# Editing an antibody against a bacterial antitoxin

The target was an Enterobacteriaceae protein containing an antitoxin Xre/MbcA/ParS toxin-binding domain, and the binder was an antibody Fv.

Target sequence: MIQTIRDSVLSKEEGEKIIRFLRVMSAAVEYFGNKAKAKEWLDKPSRALSYKKPIELISSESGAQTVLNLIGRMSYGVYS

Starting design: VH: QVQLQESGPGLVKPSETLSLTCTVSGYSISSGYDSNWIRQPFGKGLEWMGYILPSGSTNFNPSLKNRVTISRDTSKNQFSLKLSSVTAADTAVYYCARAEPEKGLAYWGQGTTVTVSS VL: DIQMTQSPSSLSASVGDRVTITCRASQDIDENLNWYQQKPGKAPKLLIYYADDLQSGVPSRFSGSGSGTDYTFTISSLQPEDIATYFCQQSQTPPPTFGGGTKLEIK

Predicted structure:
Amino acid sequence: MIQTIRDSVLSKEEGEKIIRFLRVMSAAVEYFGNKAKAKEWLDKPSRALSYKKPIELISSESGAQTVLNLIGRMSYGVYS
Amino acid sequence: QVQLQESGPGLVKPSETLSLTCTVSGYSISSGYDSNWIRQPFGKGLEWMGYILPSGSTNFNPSLKNRVTISRDTSKNQFSLKLSSVTAADTAVYYCARAEPEKGLAYWGQGTTVTVSS
Amino acid sequence: DIQMTQSPSSLSASVGDRVTITCRASQDIDENLNWYQQKPGKAPKLLIYYADDLQSGVPSRFSGSGSGTDYTFTISSLQPEDIATYFCQQSQTPPPTFGGGTKLEIK
């Protein structure tokens, strides 16, 4: 029942937004080591994103990729 | 209050393995911050050696030609550096440091001098 | 690796002077540039990140600017406690790399 609602009720656009969010959250959790710190970071204005919040950018694929690239720089010891 | 403190032998013979430990207090190394090793030869510039992420993933400076290993013991809140096959060129002050997300290395240990000599 | 060329390598100035240090990257680093202060016998201290943002607790006389490959660190009015070596560090492309440093002395 719940799986059917999850699979069939969501619009393509809603499904794509959820998948982008999960990709970004997964990358952020890998960096921060816990979900709470990852969520806190996603909701905080970022200078590297022109003071937009990471959570605001993931509504689009290009915005999500921008956030993923930022996490990648942070993850390799790149300080921004 | 955040503190990082390096420890280990100050003298290492050529061809041996340099081994250092960073003891951390004031935060958990498994949560939120990169754990880094940086070194500085006397009177010279700084060289990033590598890090271990809160997840346990590691990455190293390619210039060290795979001689570097970084590991951790989360139960002791410690992370460690091993540098194999050392030469006199590896004589330096070694620092452990914490990177801040989107910022630089905001917290450093006091540094420990390691001399490579016969 | 991105090479960071820092100049001058040493500098003497009087208390109250404006001090300027430059850092040039071998390729565009998109303002991913940090500045550190290191006093003798001490670990480096982060002063500025992302080219021009001051770290918490850092006096406002310290500032940074620049873009692309060319970056500048400025002390607007030199104080006696600013005697140190200053390093830039890029964070755009792994591995992160540091400039050679600028040793600042008081005349």

The site combined helical residues, including target E30, Y31, F32, M74 and S75, with loop residues such as target N34, R47 and Y76. Antibody residues carry a VH or VL label here, and numbering runs sequentially along each chain rather than following an antibody scheme.

All structures and binding outcomes below came from computational prediction, not from measurement. At each step, a script edited the best design so far, called the reference.

## The VH loops around target F32

Step 1 made VH P54L/N59L in CDR-H2. VH P54 had rested against target Y31 and F32, while VH N59 had hydrogen-bonded to target Y76. The pair weakened predicted affinity and was dropped.

The variant could not be placed reliably on the target, so there were no new contacts to read. Leucine may have fitted the aromatic rings less well than the compact proline, or crowded VH position 59, but the effects could not be separated.

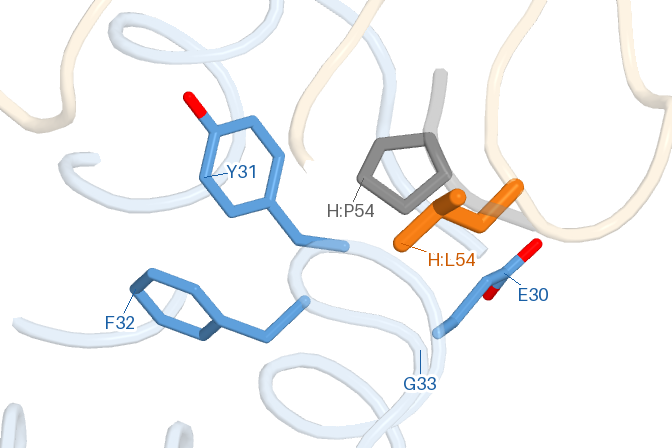
VH P54L, with the old side chain in gray, the new one in orange, and target E30, Y31, F32 and G33 in blue. Dashes in these pictures mark polar contacts in a single prediction; the text follows the consensus of the predictions, so the two can differ.

Step 2 made VH S31P in CDR-H1, replacing a serine that hydrogen-bonded to target N34. Against the reference, the edit was predicted to tie on binding, and the serine stayed.

The proline lay against target G33, N34 and K37. It had no hydroxyl to offer, but its packing plausibly made up for the missing hydrogen bond.

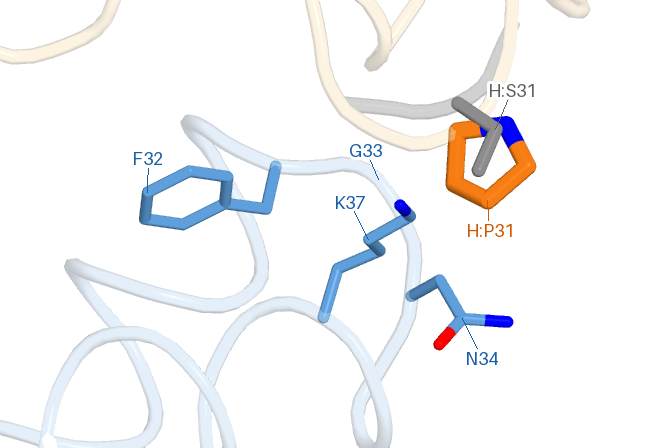
VH S31P beside target F32, G33, N34 and K37.

## Where both chains met target Y76

Step 3 made VL P94S in CDR-L3, where the proline had leaned on target Y76. This edit was worth a look because it improved modelled binding, and the variant became the reference.

The serine still touched target Y76, while VH D34 lost its packing with target Y31, and VH E102 with target S46. These contacts did not explain the gain. Removing the proline's backbone restraint may have let the loop settle more comfortably.

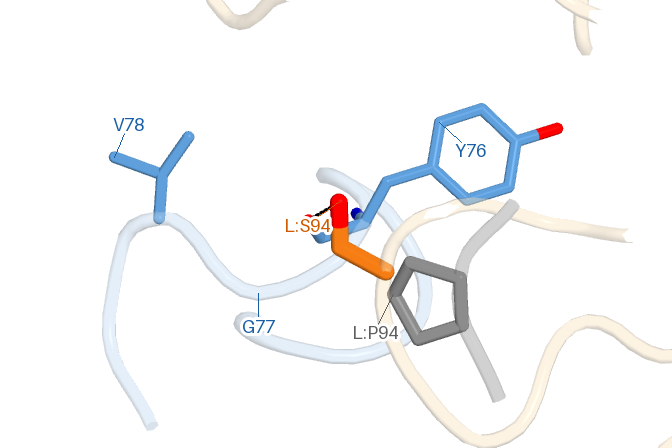
VL P94S beside target Y76, G77 and V78.

Step 4 made VH N59G, removing a side chain that hydrogen-bonded to the backbone of target Y76. Predicted affinity improved, and the edit was carried forward alongside VL P94S.

The glycine made no lasting contact, and VH Y51 lost its hydrogen bond to the backbone of target S75. However, VH D34 returned to target Y31, and VH L53 and S57 settled against target E30. Extra room or flexibility probably helped CDR-H2 sit against that helix.

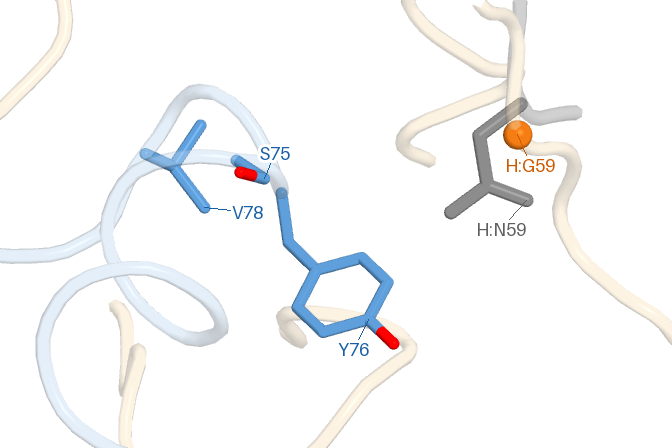
VH N59G near target S75, Y76 and V78.

## Around the charges at target E30 and R47

Step 5 made VH S57G/E100T. VH S57 had both packed against and hydrogen-bonded to target E30, while VH E100 had only grazed target Y31. Against the reference, the pair lost on predicted binding and was set aside.

Neither new residue held a contact with the target. VH D34 slipped off target Y31, although VL D53 gained packing against target R47. A serine hydroxyl suits a glutamate partner, so its removal was a plausible cost, but VH E100T could also have contributed.

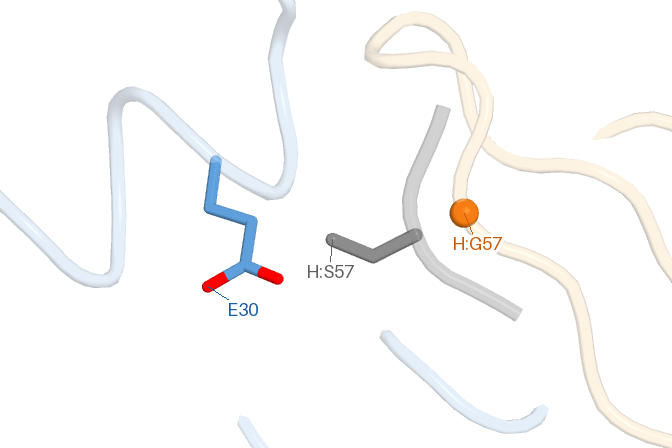
VH S57G beside target E30.

Step 6 made VL Y50W in CDR-L2, where the tyrosine had lain against target R47 and A48. The swap was of interest because it impaired computed binding, so the tyrosine remained.

Tryptophan touched the same residues, leaving no clear explanation in the contacts. Either ring can lie along an arginine side chain, but the larger one may have fitted this target loop less neatly.

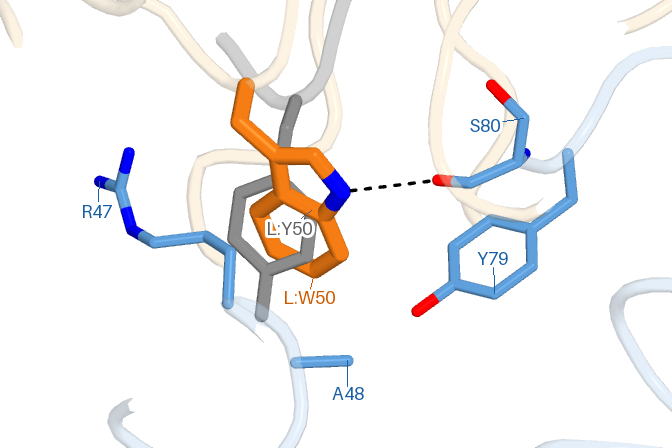
VL Y50W with target R47, A48, Y79 and S80.

## CDR-L3 and the target's C-terminal stretch

Step 7 combined VH P54V with VL S91P. VH P54 had sat against target Y31 and F32, and VL S91 had brushed target R73 and V78. The combination sharply weakened predicted affinity and was discarded.

The valine touched target G33 instead of the aromatic pair, and the new VL proline met target Y79. VH S31 lost its hydrogen bond to target N34, and packing disappeared between VH D34 and target Y31 and between VH S57 and target E30. As in step 1, losing VH P54 may have unsettled the loop, though neither step tested that alone.

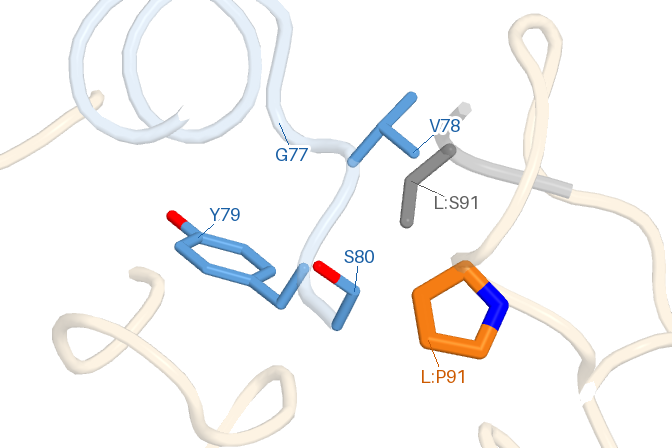
VL S91P with target G77, V78, Y79 and S80.

Step 8 made VL P96F, replacing a proline nestled against target Y76. Against the reference, it was predicted to lose heavily on binding, and the proline stayed.

No dependable arrangement of the complex emerged. Phenylalanine was perhaps too bulky for the space beside target Y76, or the loop may have needed proline to hold its shape.

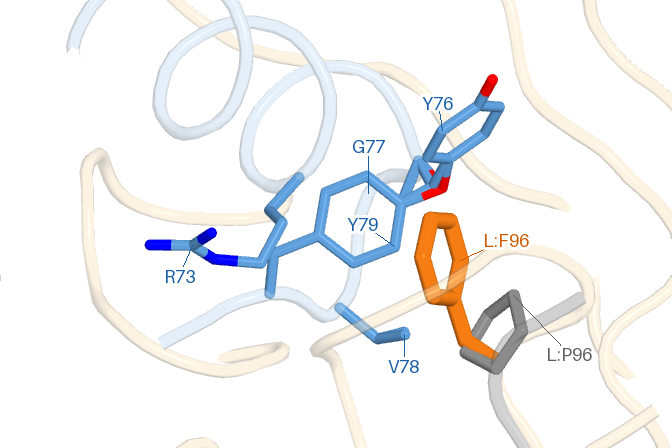
VL P96F laid onto the earlier design's pose, with target R73, Y76, G77, V78 and Y79.

Step 9 paired VH D34S with VL S94Y. VH D34 had packed against target Y31, while VL S94 by then only skimmed target Y76. The pair merited a look because it improved predicted binding, and both edits entered the reference.

VH S34 lightly touched target Y31 and M74, and VL Y94 lay against target Y76 and G77. The tyrosine may have covered that loop more fully, while the serine may have spared a charge from sitting beside largely nonpolar side chains. Neither edit could be credited separately.

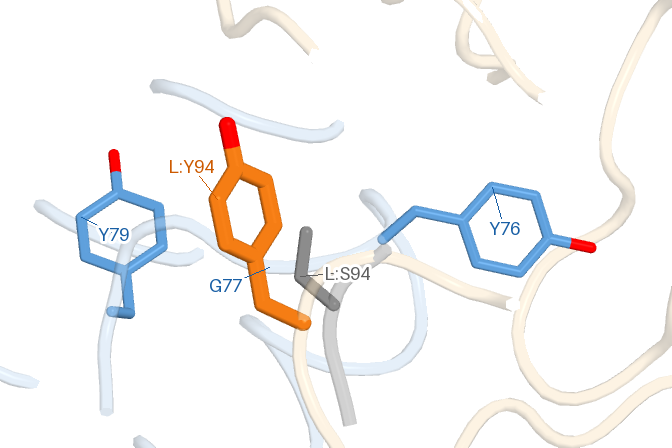
VL S94Y beside target Y76, G77 and Y79.

Step 10 combined VH G59D with VL S91Q. The glycine had no regular partner on the target, and the serine now rested against target Y76. Expected affinity weakened, so neither edit was kept.

VH D59 found no partner either, while VL Q91 hydrogen-bonded to the backbone of target R73. That bond apparently failed to offset some other cost, perhaps the loss of glycine's flexibility or of the serine's close fit.

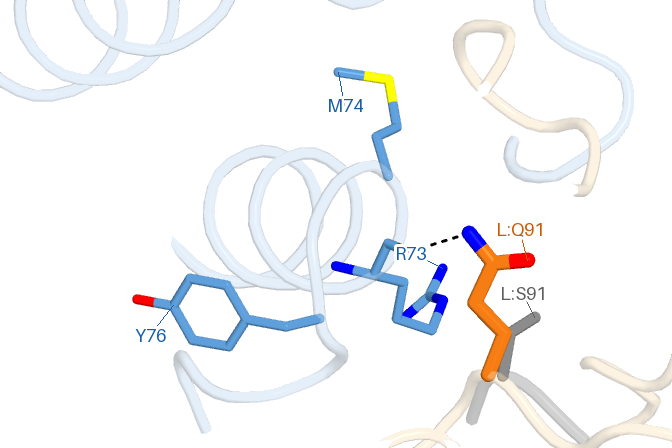
VL S91Q with target R73, M74 and Y76.

## CDR-H3, CDR-H1 and the rim

Step 11 paired VH A106V with VL T93E, at positions that had no persistent contact with the target. Against the reference, the pair tied on modelled binding and was not adopted.

Neither replacement engaged the target. The added bulk and charge probably lay too far outside the interface to matter.

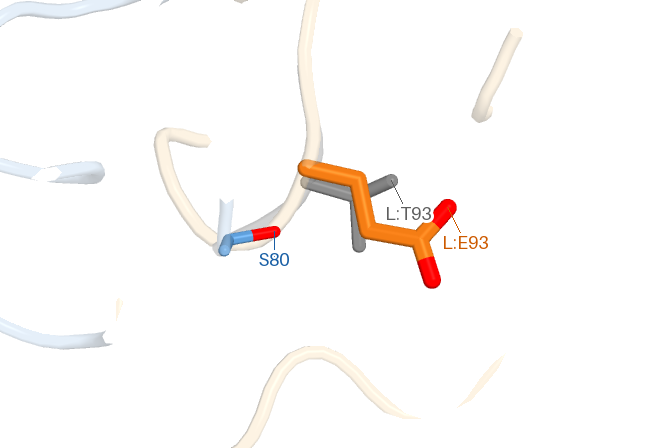
VL T93E with target S80.

Step 12 combined VH S30P with VL E31L. VH S30 had just reached target F32 and G33, and VL E31 had formed a salt bridge with target R47. The pair was worth noting because it impaired predicted binding, and the reference stood.

Both new residues lacked steady contacts, and leucine could not replace the glutamate's charge. VH S31 also lost its hydrogen bond to target N34, and VH G32 its backbone hydrogen bond with target F32. The cost could have come from the missing salt bridge, from proline distorting CDR-H1, or from both.

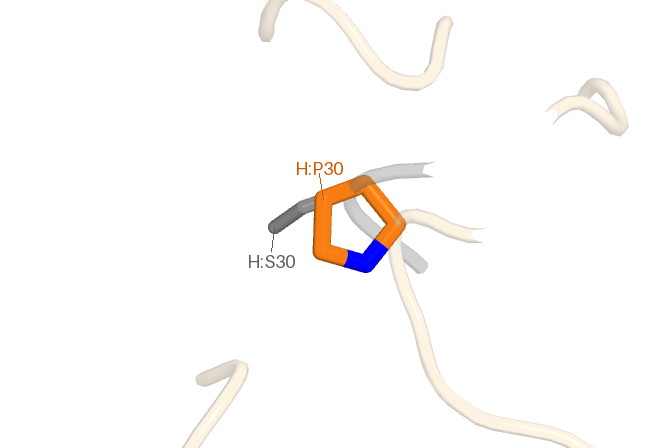
VH S30P, with no target residue close enough to be drawn.

Step 13 made VH Y33L/G104D. The old residues had made only glancing contact, VH Y33 with target Y31 and VH G104 with target Y76. Computed affinity fell steeply, and the pair was dropped.

VH D104 packed against and hydrogen-bonded to target Y76, and new hydrogen bonds joined VH Y51 to the backbone of target S75 and the backbones of VL Y94 and target Y76. Meanwhile, VH L33 made no stable contact, VH S31 and G32 lost their hydrogen bonds, and VH L53 left target E30. Gains around target Y76 seemingly could not cover losses around target F32, though either edit might have been responsible.

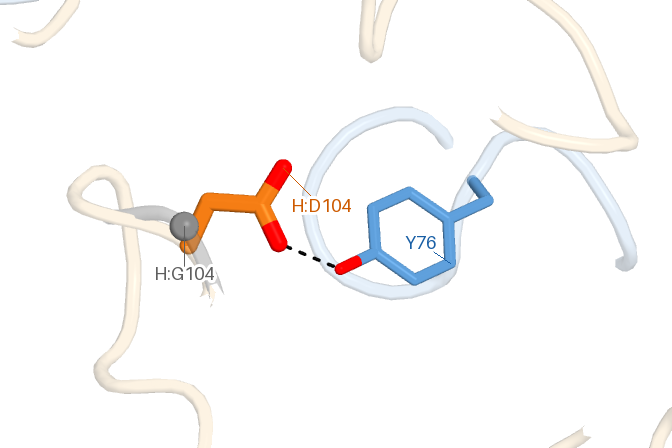
VH G104D beside target Y76.

Step 14 made VH A106V alone, replacing an alanine with no steady hold on the target. Against the reference, it was predicted to bind about equally, and the alanine stayed.

The valine also remained out of contact, although neighboring VH L105 lost its packing with target Y76. Together with step 11, this suggested that VH A106V and VL T93E were each close to neutral.

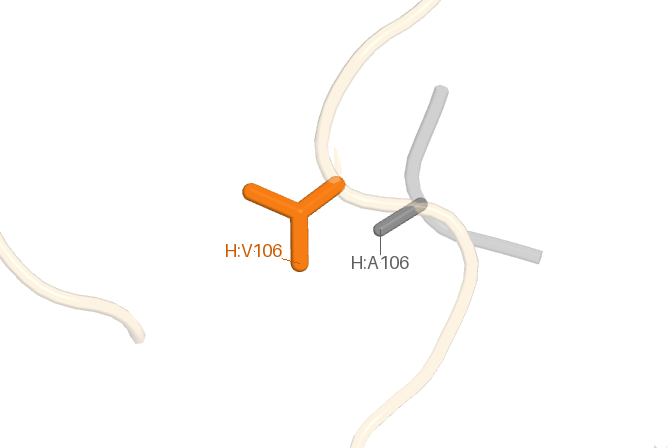
VH A106V, with no target residue near enough to show.

Step 15 made VH S31A, removing the hydroxyl from the serine that hydrogen-bonded to target N34. The edit deserved a look because it severely impaired modelled binding, and it was not kept.

The alanine merely grazed target F32 and K37, while VH L53 lost its packing with target E30, and VH L105 with target Y76. Proline had given up the same hydrogen bond in step 2 and tied, so this position probably needed either that bond or substantial packing. Alanine supplied neither.

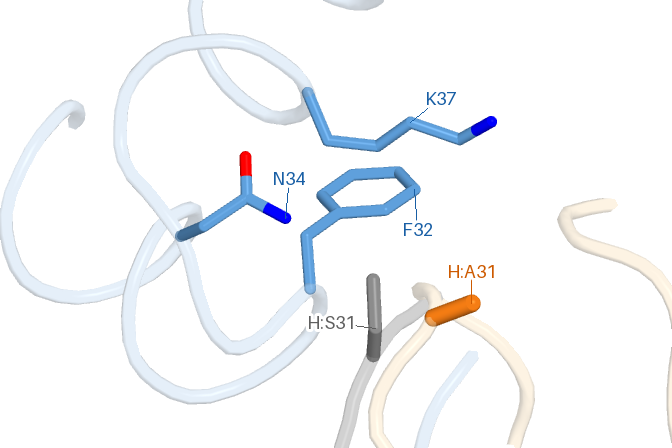
VH S31A with target F32, N34 and K37.

## The whole interface

The best design was the one from step 9, carrying VH D34S/N59G and VL P94Y relative to the start. It was predicted to bind far better than the starting design, with moderate confidence in the modelled interface.

Final design: VH: QVQLQESGPGLVKPSETLSLTCTVSGYSISSGYSSNWIRQPFGKGLEWMGYILPSGSTGFNPSLKNRVTISRDTSKNQFSLKLSSVTAADTAVYYCARAEPEKGLAYWGQGTTVTVSS VL: DIQMTQSPSSLSASVGDRVTITCRASQDIDENLNWYQQKPGKAPKLLIYYADDLQSGVPSRFSGSGSGTDYTFTISSLQPEDIATYFCQQSQTYPPTFGGGTKLEIK

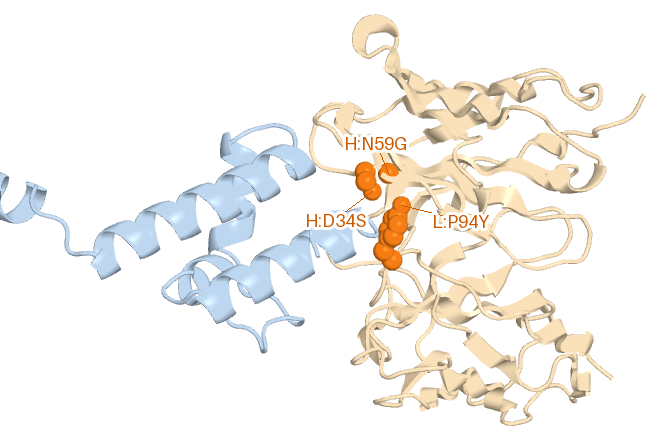
The final complex, with the target in pale blue, the binder in pale orange, and side chains that differ from the start as orange spheres.

Along target E30 to N34, the predictions favored packing bordered by hydrogen bonds. Nonpolar VH L53, P54 and P101 covered the aromatic patch of target Y31 and F32. Small polar VH S55 and S57 bonded to target E30, VH S31 to target N34, and the VH G32 backbone to target F32.

Around target Y76, they favored rings and nonpolar side chains at VH W48, VH L105, VL Y94 and VL P96, with small VL S91 alongside and glycine at VH position 59. Target R47 was met by acidic VL E31, D52 and D53 and by a tyrosine at VL position 50, while VH E102 hydrogen-bonded to target W41 and S46.

The clearest predicted things to avoid were alanine at VH position 31, tryptophan at VL position 50 and phenylalanine at VL position 96. Paired edits also cautioned, less directly, against replacing VH P54, VH S57, VL E31 or VL S91. Above all, the predictions favored covering target Y76 closely while keeping CDR-H1 seated against target F32 and N34.